# Side-chain replacements in a nanobody against a helix-turn-helix protein

The starting design was a 119-residue nanobody directed at a helix-turn-helix domain protein from Crateriforma conspicua.

Target sequence: MSVVTESARIGENVRVVDLEPLTVNSRKAAQLLDISPRKLQDLTAPRGPIKSVKIGRVHSYPVEHLRRYLRDLAAKTA

Starting nanobody, numbered sequentially rather than by an antibody scheme: EVQLQESGGGLVQAGGSLRLSCAASGRTSDIAFMGWFRQAPGKEREFVAEIYVASGSTYYADSVKGRFTISRDNAKNTVYLQMNSLKPEDTAVYYCAATDYSRLSRFYWGQGTQVTVSS

Computed backbone of the complex, before any changes:
Amino acid sequence: MSVVTESARIGENVRVVDLEPLTVNSRKAAQLLDISPRKLQDLTAPRGPIKSVKIGRVHSYPVEHLRRYLRDLAAKTA
Amino acid sequence: EVQLQESGGGLVQAGGSLRLSCAASGRTSDIAFMGWFRQAPGKEREFVAEIYVASGSTYYADSVKGRFTISRDNAKNTVYLQMNSLKPEDTAVYYCAATDYSRLSRFYWGQGTQVTVSS
């Protein structure tokens, strides 16, 4: 066995179920909304209605915030 | 392709309760969200409640918080809306809605069920 991935105790006891709402990065957020990354940027606060969260230098999107935007759109297009 | 069928609507007096059901069929394994919208005559459709299937997290419109409860039976691909303390302003056609994981922007809609709350 020649391939060894260092496992510096990464992953111990971090449980996804302990997190509040699921969050995604900007690439996944754009994919989930079926829009371009540029369009997502325009829709992200303060430029637009979707609030994101910064954790350190990482820009992330709670799925609930994406869903709120989509629910508002669905109401308007009825 | 997901099909949604609502049931449980009807006429009820103010202060009463109703439980709506929405059964999903077709390609249900990828459903991410299920929920309810409503539309009163002459008004725009509005969000009522939804549940995120993966976590069970729920979200409600402010106008129904504390009175309505959404729940889901995982084994039956069915969501319920328990409506308590009903008011005449809750009168509307209630629509079940669902979204799958691949296109959160695409909503599947049921045909609606009428709820009428008399004073």

All structures and outcomes here were computed, and none was confirmed by experiment.

The nanobody sat against the target's helices, using both its CDR loops and its framework. Its Glu50 in CDR2 formed salt bridges with target Arg67 and Arg71, while Phe33, Tyr52 and Tyr59 rested on target Arg67, Leu22 and Glu64, respectively. In CDR3, Leu104 made a backbone-to-backbone hydrogen bond with target Leu32, and Phe107 lay against target Arg67, Leu70 and Ala74. Framework residues Phe37, Phe47 and Trp109 covered the target's Arg71 and Ala74.

Each design below carried one or two replacements in the nanobody and was compared with the incumbent, the best design up to that point.

## Design 1: F33Y and Y59R

Together, F33Y in CDR1 and Y59R in CDR2 were computed to be favorable, and both were kept. Tyr33 still lay on target Arg67 and added a hydrogen bond to target Glu20. Arg59 preserved the packing on target Glu64 and also formed a salt bridge with it. Binder Leu104 and Phe107 lost their contacts with target Arg67. Pairing the two acidic residues plausibly outweighed that loss, though neither replacement was tested alone.

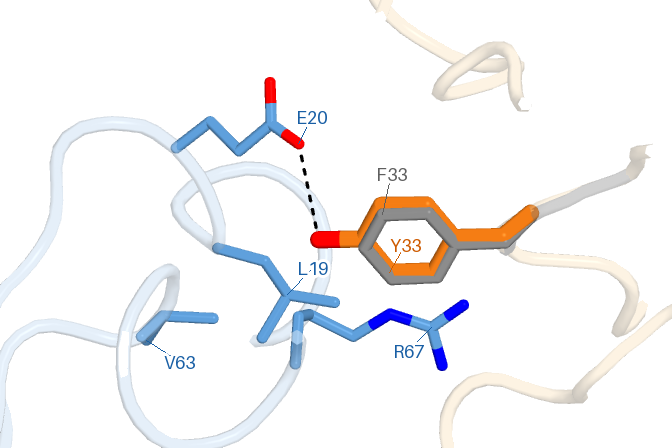
F33Y near target Glu20 and Arg67, with the old binder laid onto the new pose, the old side chain gray, the new one orange and target residues blue. Here and below, any dashes link polar atoms that lie close in one sampled model; the text counts only contacts that most of the models share.

## Design 2: A54S and Y101R

The predicted effect of A54S in CDR2 with Y101R in CDR3 was positive, making this the incumbent. Ala54 had lacked a steady contact, and Ser54 only grazed target Val14 and Val17. Arg101, like the tyrosine before it, merely brushed target Leu32. Elsewhere, binder Ser105 gained a backbone hydrogen bond with that leucine, while Phe37 left target Arg71. The replaced residues' own contacts explained little.

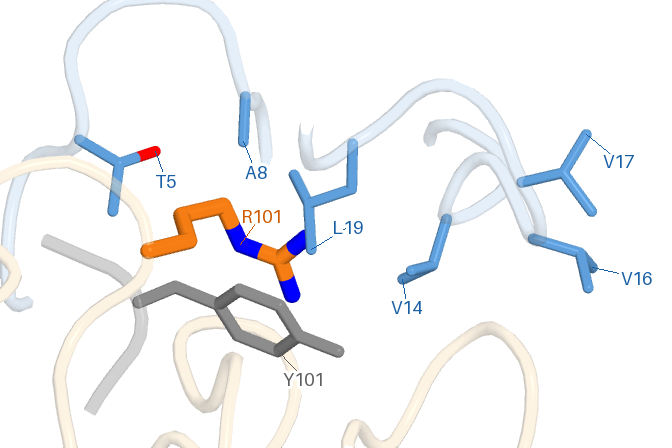
Y101R with target residues including Val14, Val16, Val17 and Leu19.

## Design 3: R103N and L104I

Combining R103N and L104I in CDR3 was predicted to be strongly deleterious. The model could not place this design reliably. In the incumbent, Arg103 lay against target Asp34, and Leu104 both packed on and hydrogen-bonded with target Leu32. Losing a positive charge beside the aspartate could have hurt, as could isoleucine's branching close to the bonded backbone.

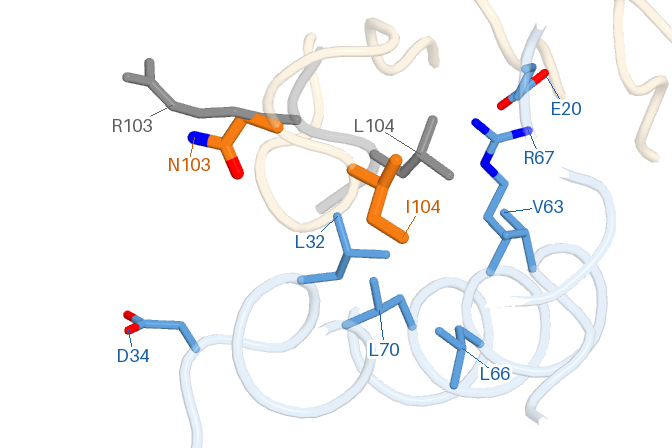
R103N and L104I with target Leu32, Asp34 and Arg67.

## Design 4: Y33V and Y52R

With Y33V and Y52R, the design was inferior by the score and was dropped. Val33 still touched target Arg67 but could not hydrogen-bond to target Glu20. Tyr52 had rested on target Leu19 and Glu20, whereas Arg52 brought a positive charge close to target Arg67, a likely source of repulsion. The pose shifted, and binder Ser105 lost its backbone bond to target Leu32.

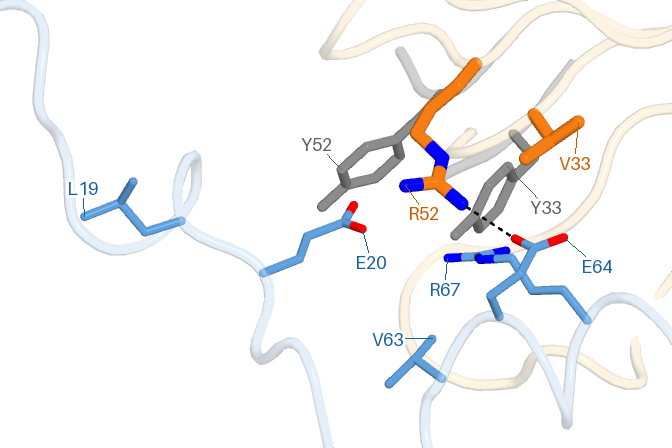
Y33V and Y52R with target Leu19, Glu20 and Arg67.

## Design 5: Y52F

Y52F alone was predicted to destabilize the complex severely, and no dependable pose emerged. The replacement removed only a hydroxyl from a ring that had lain against target Leu19 and Glu20. A polar tip may suit these charged surroundings better than a bare ring, but Tyr52 had shown no hydrogen bond, so the contacts did not account for the size of the loss.

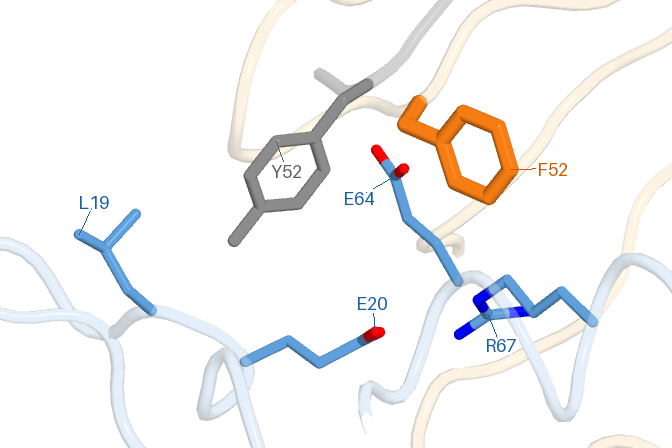
Y52F with target Leu19, Glu20, Glu64 and Arg67.

## Design 6: S102E

The CDR3 replacement S102E was predicted to be beneficial and was carried forward. Ser102 had only skimmed target Gln31 and Leu32. In a shifted pose, Glu102 did the same and also just reached target Lys28. Attraction between carboxylate and lysine was a reasonable explanation, although no salt bridge appeared at this stage.

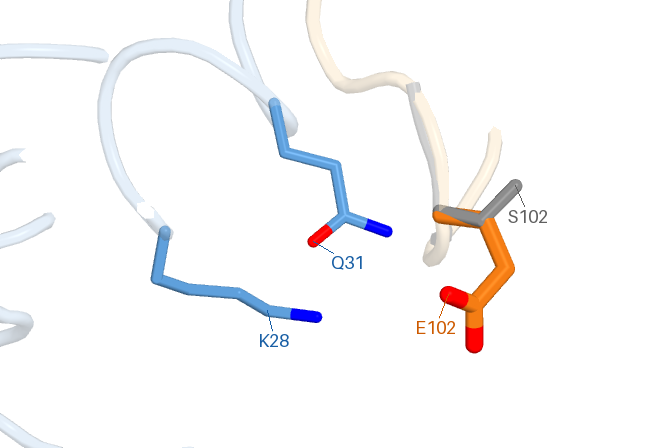
S102E near target Lys28 and Gln31, with the old binder laid onto the new pose.

## Design 7: Y33D and E102Q

Y33D paired with E102Q was computed to be highly unfavorable, leaving the nanobody without a credible placement. Aspartate removed the ring that had covered target Arg67 and may have put a negative charge too near target Glu20. Glutamine kept the reach of Glu102 but gave up its charge near target Lys28. Either change could have been responsible.

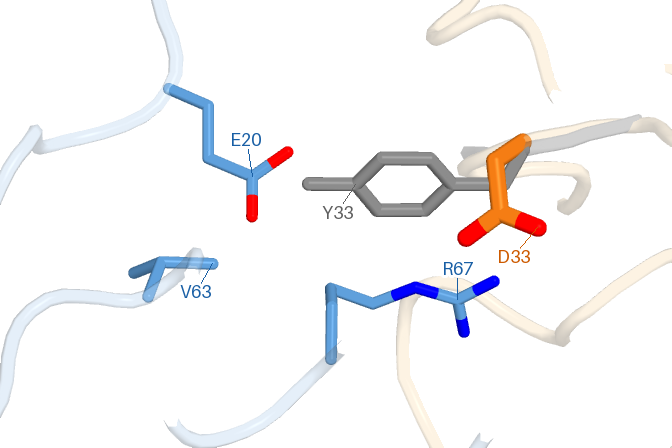
Y33D near target Glu20, Val63 and Arg67, with the variant laid onto the earlier design's pose.

## Design 8: E50Q

For E50Q in CDR2, the predicted effect was sharply negative. The pose became uncertain. Glu50 had bridged target Arg67 and Arg71, despite lying near the like charge of target Glu64. Glutamine is almost the same size but neutral, so this single replacement suggested that pairing with the arginines mattered much more than relieving that repulsion.

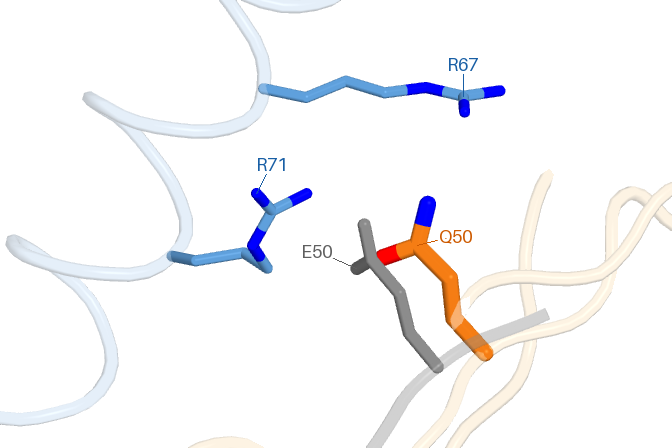
E50Q with target Arg67 and Arg71.

## Design 9: Y33F and Y52E

The combination of Y33F and Y52E was predicted to be neutral, so the incumbent stayed. The pose shifted, but Phe33 lay on target Arg67 as Tyr33 had. Glu52 traded packing on target Glu20 for a like charge beside it, and the contacts did not show why this was tolerated. In this pairing, at least, neither tyrosine was indispensable.

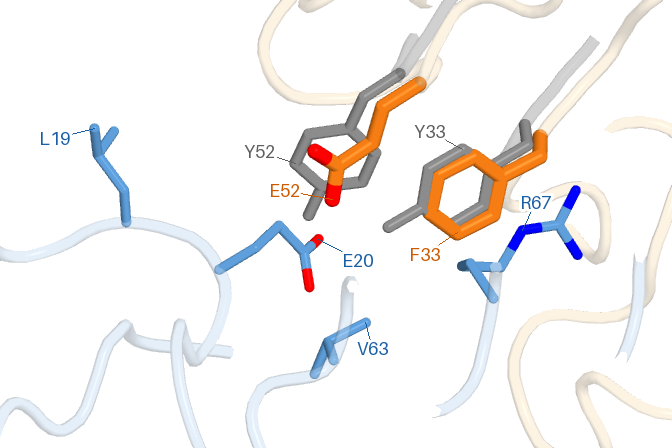
Y33F and Y52E with target Leu19, Glu20 and Arg67.

## Design 10: L104Y and F107Y

Two tyrosines in CDR3, L104Y and F107Y, were predicted to stabilize the complex and entered the incumbent. Tyr104 kept the leucine's backbone bond and packing with target Leu32 while extending onto target Arg67. Tyr107 stayed on target Ala74, left Leu70 and hydrogen-bonded to Arg67. Tyrosine can offer an arginine both a flat face and an oxygen, which may explain the gain.

As the pose shifted, binder Tyr33 settled on target Glu20 and Ser55 on target Leu19. Binder Glu50 stopped packing on target Arg71, and Arg59 moved near that like charge.

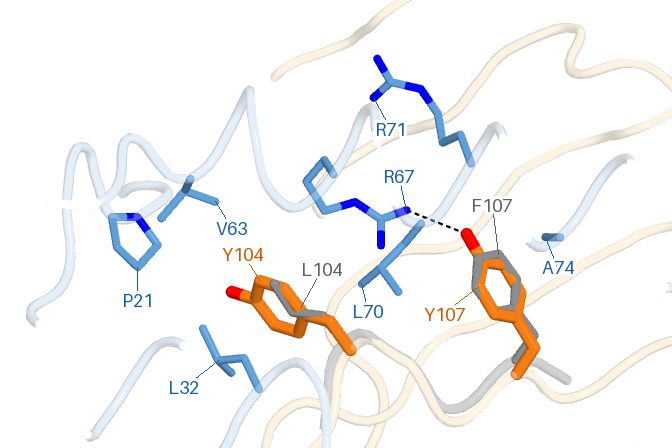
L104Y and F107Y with target Leu32, Arg67, Leu70 and Ala74.

## Design 11: R59Y and Y107T

R59Y together with Y107T was far inferior by the score. Arg59 had by then formed salt bridges with target Glu20 and Glu64, whereas Tyr59 offered only a hydrogen bond to the first and packing on the second. The short Thr107 made no lasting contact, giving up target Arg67 and Ala74. Binder Thr99 picked up Arg67 on the target, but apparently did not compensate.

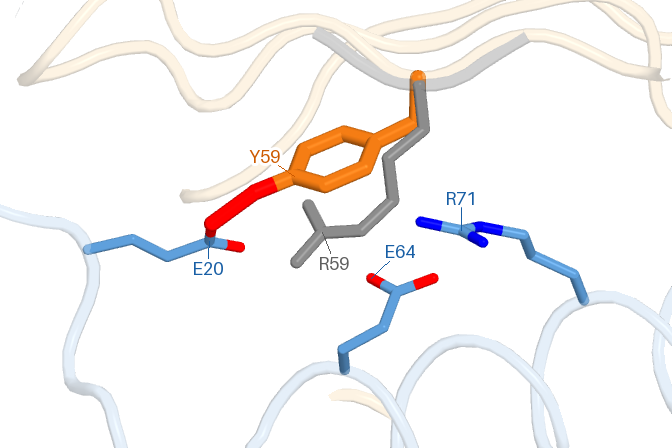
R59Y near target Glu20, Glu64 and Arg71, with the old binder laid onto the new pose.

## Design 12: T99V and S105A

T99V and S105A, each removing a CDR3 hydroxyl, were jointly computed to be favorable and were retained. Val99, like the threonine, hardly touched target Arg67. Ala105 lost the serine's hydrogen bond to the backbone of target Leu33, but kept the packing there and the backbone bond with target Leu32.

The pose shifted, binder Tyr104 gained a hydrogen bond to target Glu20, and binder Tyr52 and Ser55 left target Leu19. The benefit may have come from this repositioning, or from placing a nonpolar methyl against leucine.

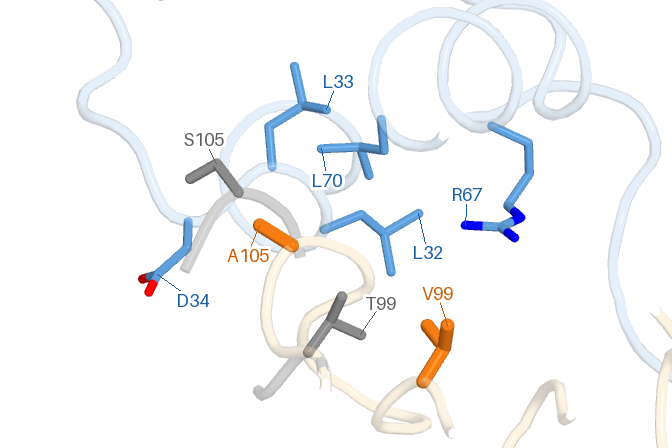
T99V and S105A with target Leu32, Leu33 and Arg67.

## Design 13: Y52K and Y107R

Introducing Y52K and Y107R was predicted to destabilize the complex greatly, and no trustworthy pose was found. Tyr52 had rested on target Glu20, while Tyr107 had touched target Ala74 and hydrogen-bonded to Arg67. Both rings gave way to positive side chains facing an arginine-bearing helix, so repulsion probably added to the lost packing.

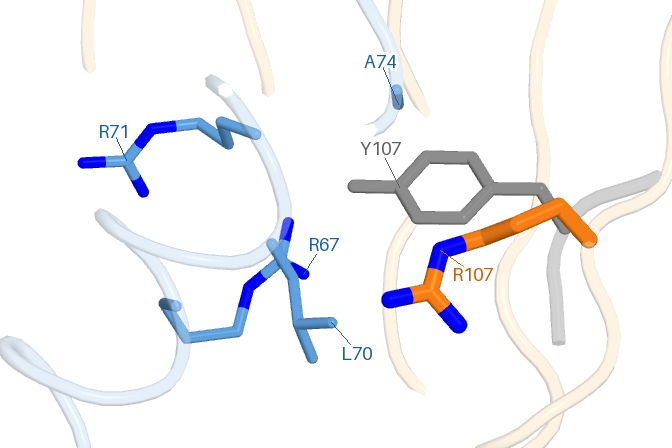
Y107R near target Arg67, Arg71 and Ala74, with the variant laid onto the earlier design's pose.

## Design 14: R59Y and Y104L

Restoring two starting residues through R59Y and Y104L had a strongly negative predicted effect. In a shifted pose, Tyr59 lay on target Arg71, and the salt bridge to target Glu64 was gone. Leu104 held on to target Leu32 but lacked the tyrosine's contacts with target Glu20 and Arg67. Binder Glu102 also lost a hydrogen bond involving target Gln31. The two reversions could not be weighed separately.

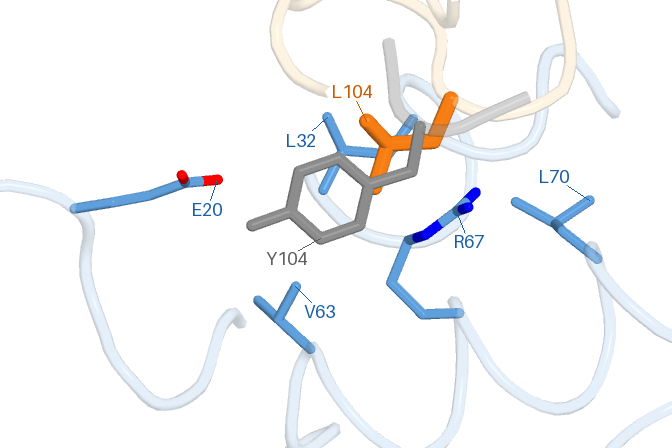
Y104L with target Glu20, Leu32 and Arg67.

## Design 15: Y33T and Y52F

Y33T with Y52F was predicted to be markedly deleterious. Thr33 scarcely reached target Arg67 and lost the tyrosine's packing and hydrogen bond with target Glu20. As the pose shifted, Phe52 spread from target Glu20 onto Val63 and Arg67, and binder Ser54, Val99 and Tyr104 gained contacts. Added contacts thus did not guarantee a better prediction. Since Y52F had already fared badly alone, the loss could not be assigned to Thr33.

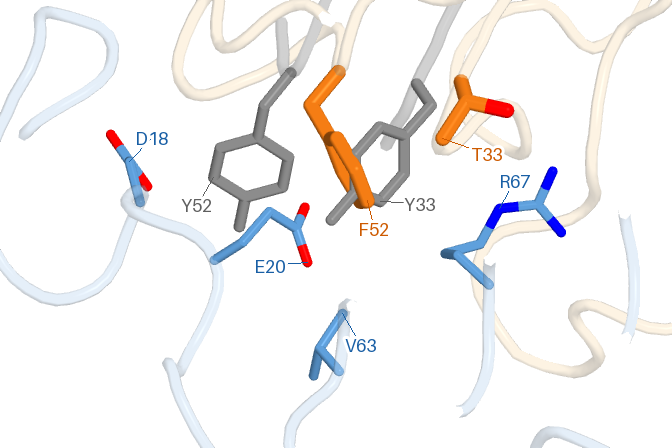
Y33T and Y52F with target Glu20, Val63 and Arg67.

## Design 16: R101Y and A105P

The CDR3 pair R101Y and A105P was computed to be very unfavorable, with no reliable placement on the target. Tyr101 would have removed a like charge near target Arg15. Proline, however, lacks an amide hydrogen and restricts the backbone, so it may have disrupted the bond that Ala105 made with target Leu32. The reversal at 101 could also have contributed.

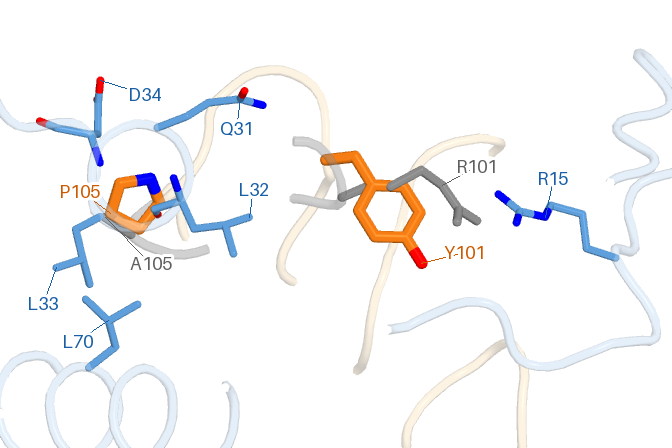
R101Y and A105P near target Arg15, Leu32 and Leu33, with the variant laid onto the earlier design's pose.

## The resulting nanobody

Design 12 was the best overall, far superior to the start by the score and with a confidently predicted interface. It carried F33Y, A54S, Y59R, T99V, Y101R, S102E, L104Y, S105A and F107Y.

Final sequence: EVQLQESGGGLVQAGGSLRLSCAASGRTSDIAYMGWFRQAPGKEREFVAEIYVSSGSTRYADSVKGRFTISRDNAKNTVYLQMNSLKPEDTAVYYCAAVDRERYARYYWGQGTQVTVSS

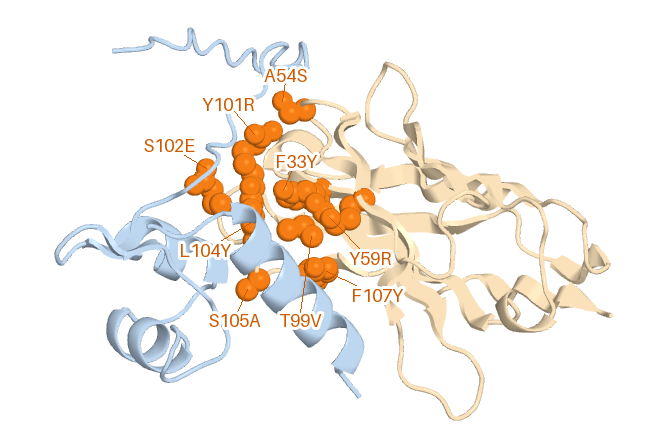
The whole final complex, with the target pale blue, the binder pale orange and side chains that differ from the start as orange spheres.

## What this target wants from a binder

The predictions favored matching the target's charges locally. The clearest case was binder Glu50, set against target Arg67 and Arg71. In the final model, binder Arg59 also paired with target Glu64, Glu102 with Lys28, and Arg103 with Asp34.

They also favored aromatic side chains around target Arg67. Binder Tyr33 and Tyr104 packed on it while hydrogen-bonding to target Glu20, and Tyr107 hydrogen-bonded to it directly. Binder positions 104 and 105 held target Leu32 through their backbones, with a small alanine at 105 resting on target Leu33. Framework Phe37, Arg45, Phe47 and Trp109 covered the target helix from Arg71 to Ala75.

The predictions disfavored neutralizing binder Glu50 or putting phenylalanine at 52, where tyrosine was retained and glutamate was tolerated alongside Phe33. With less certainty, because these changes came in pairs, they argued against small residues at 33 or 107, positive charges at 52 or 107, a return to tyrosine at 59, and proline at 105.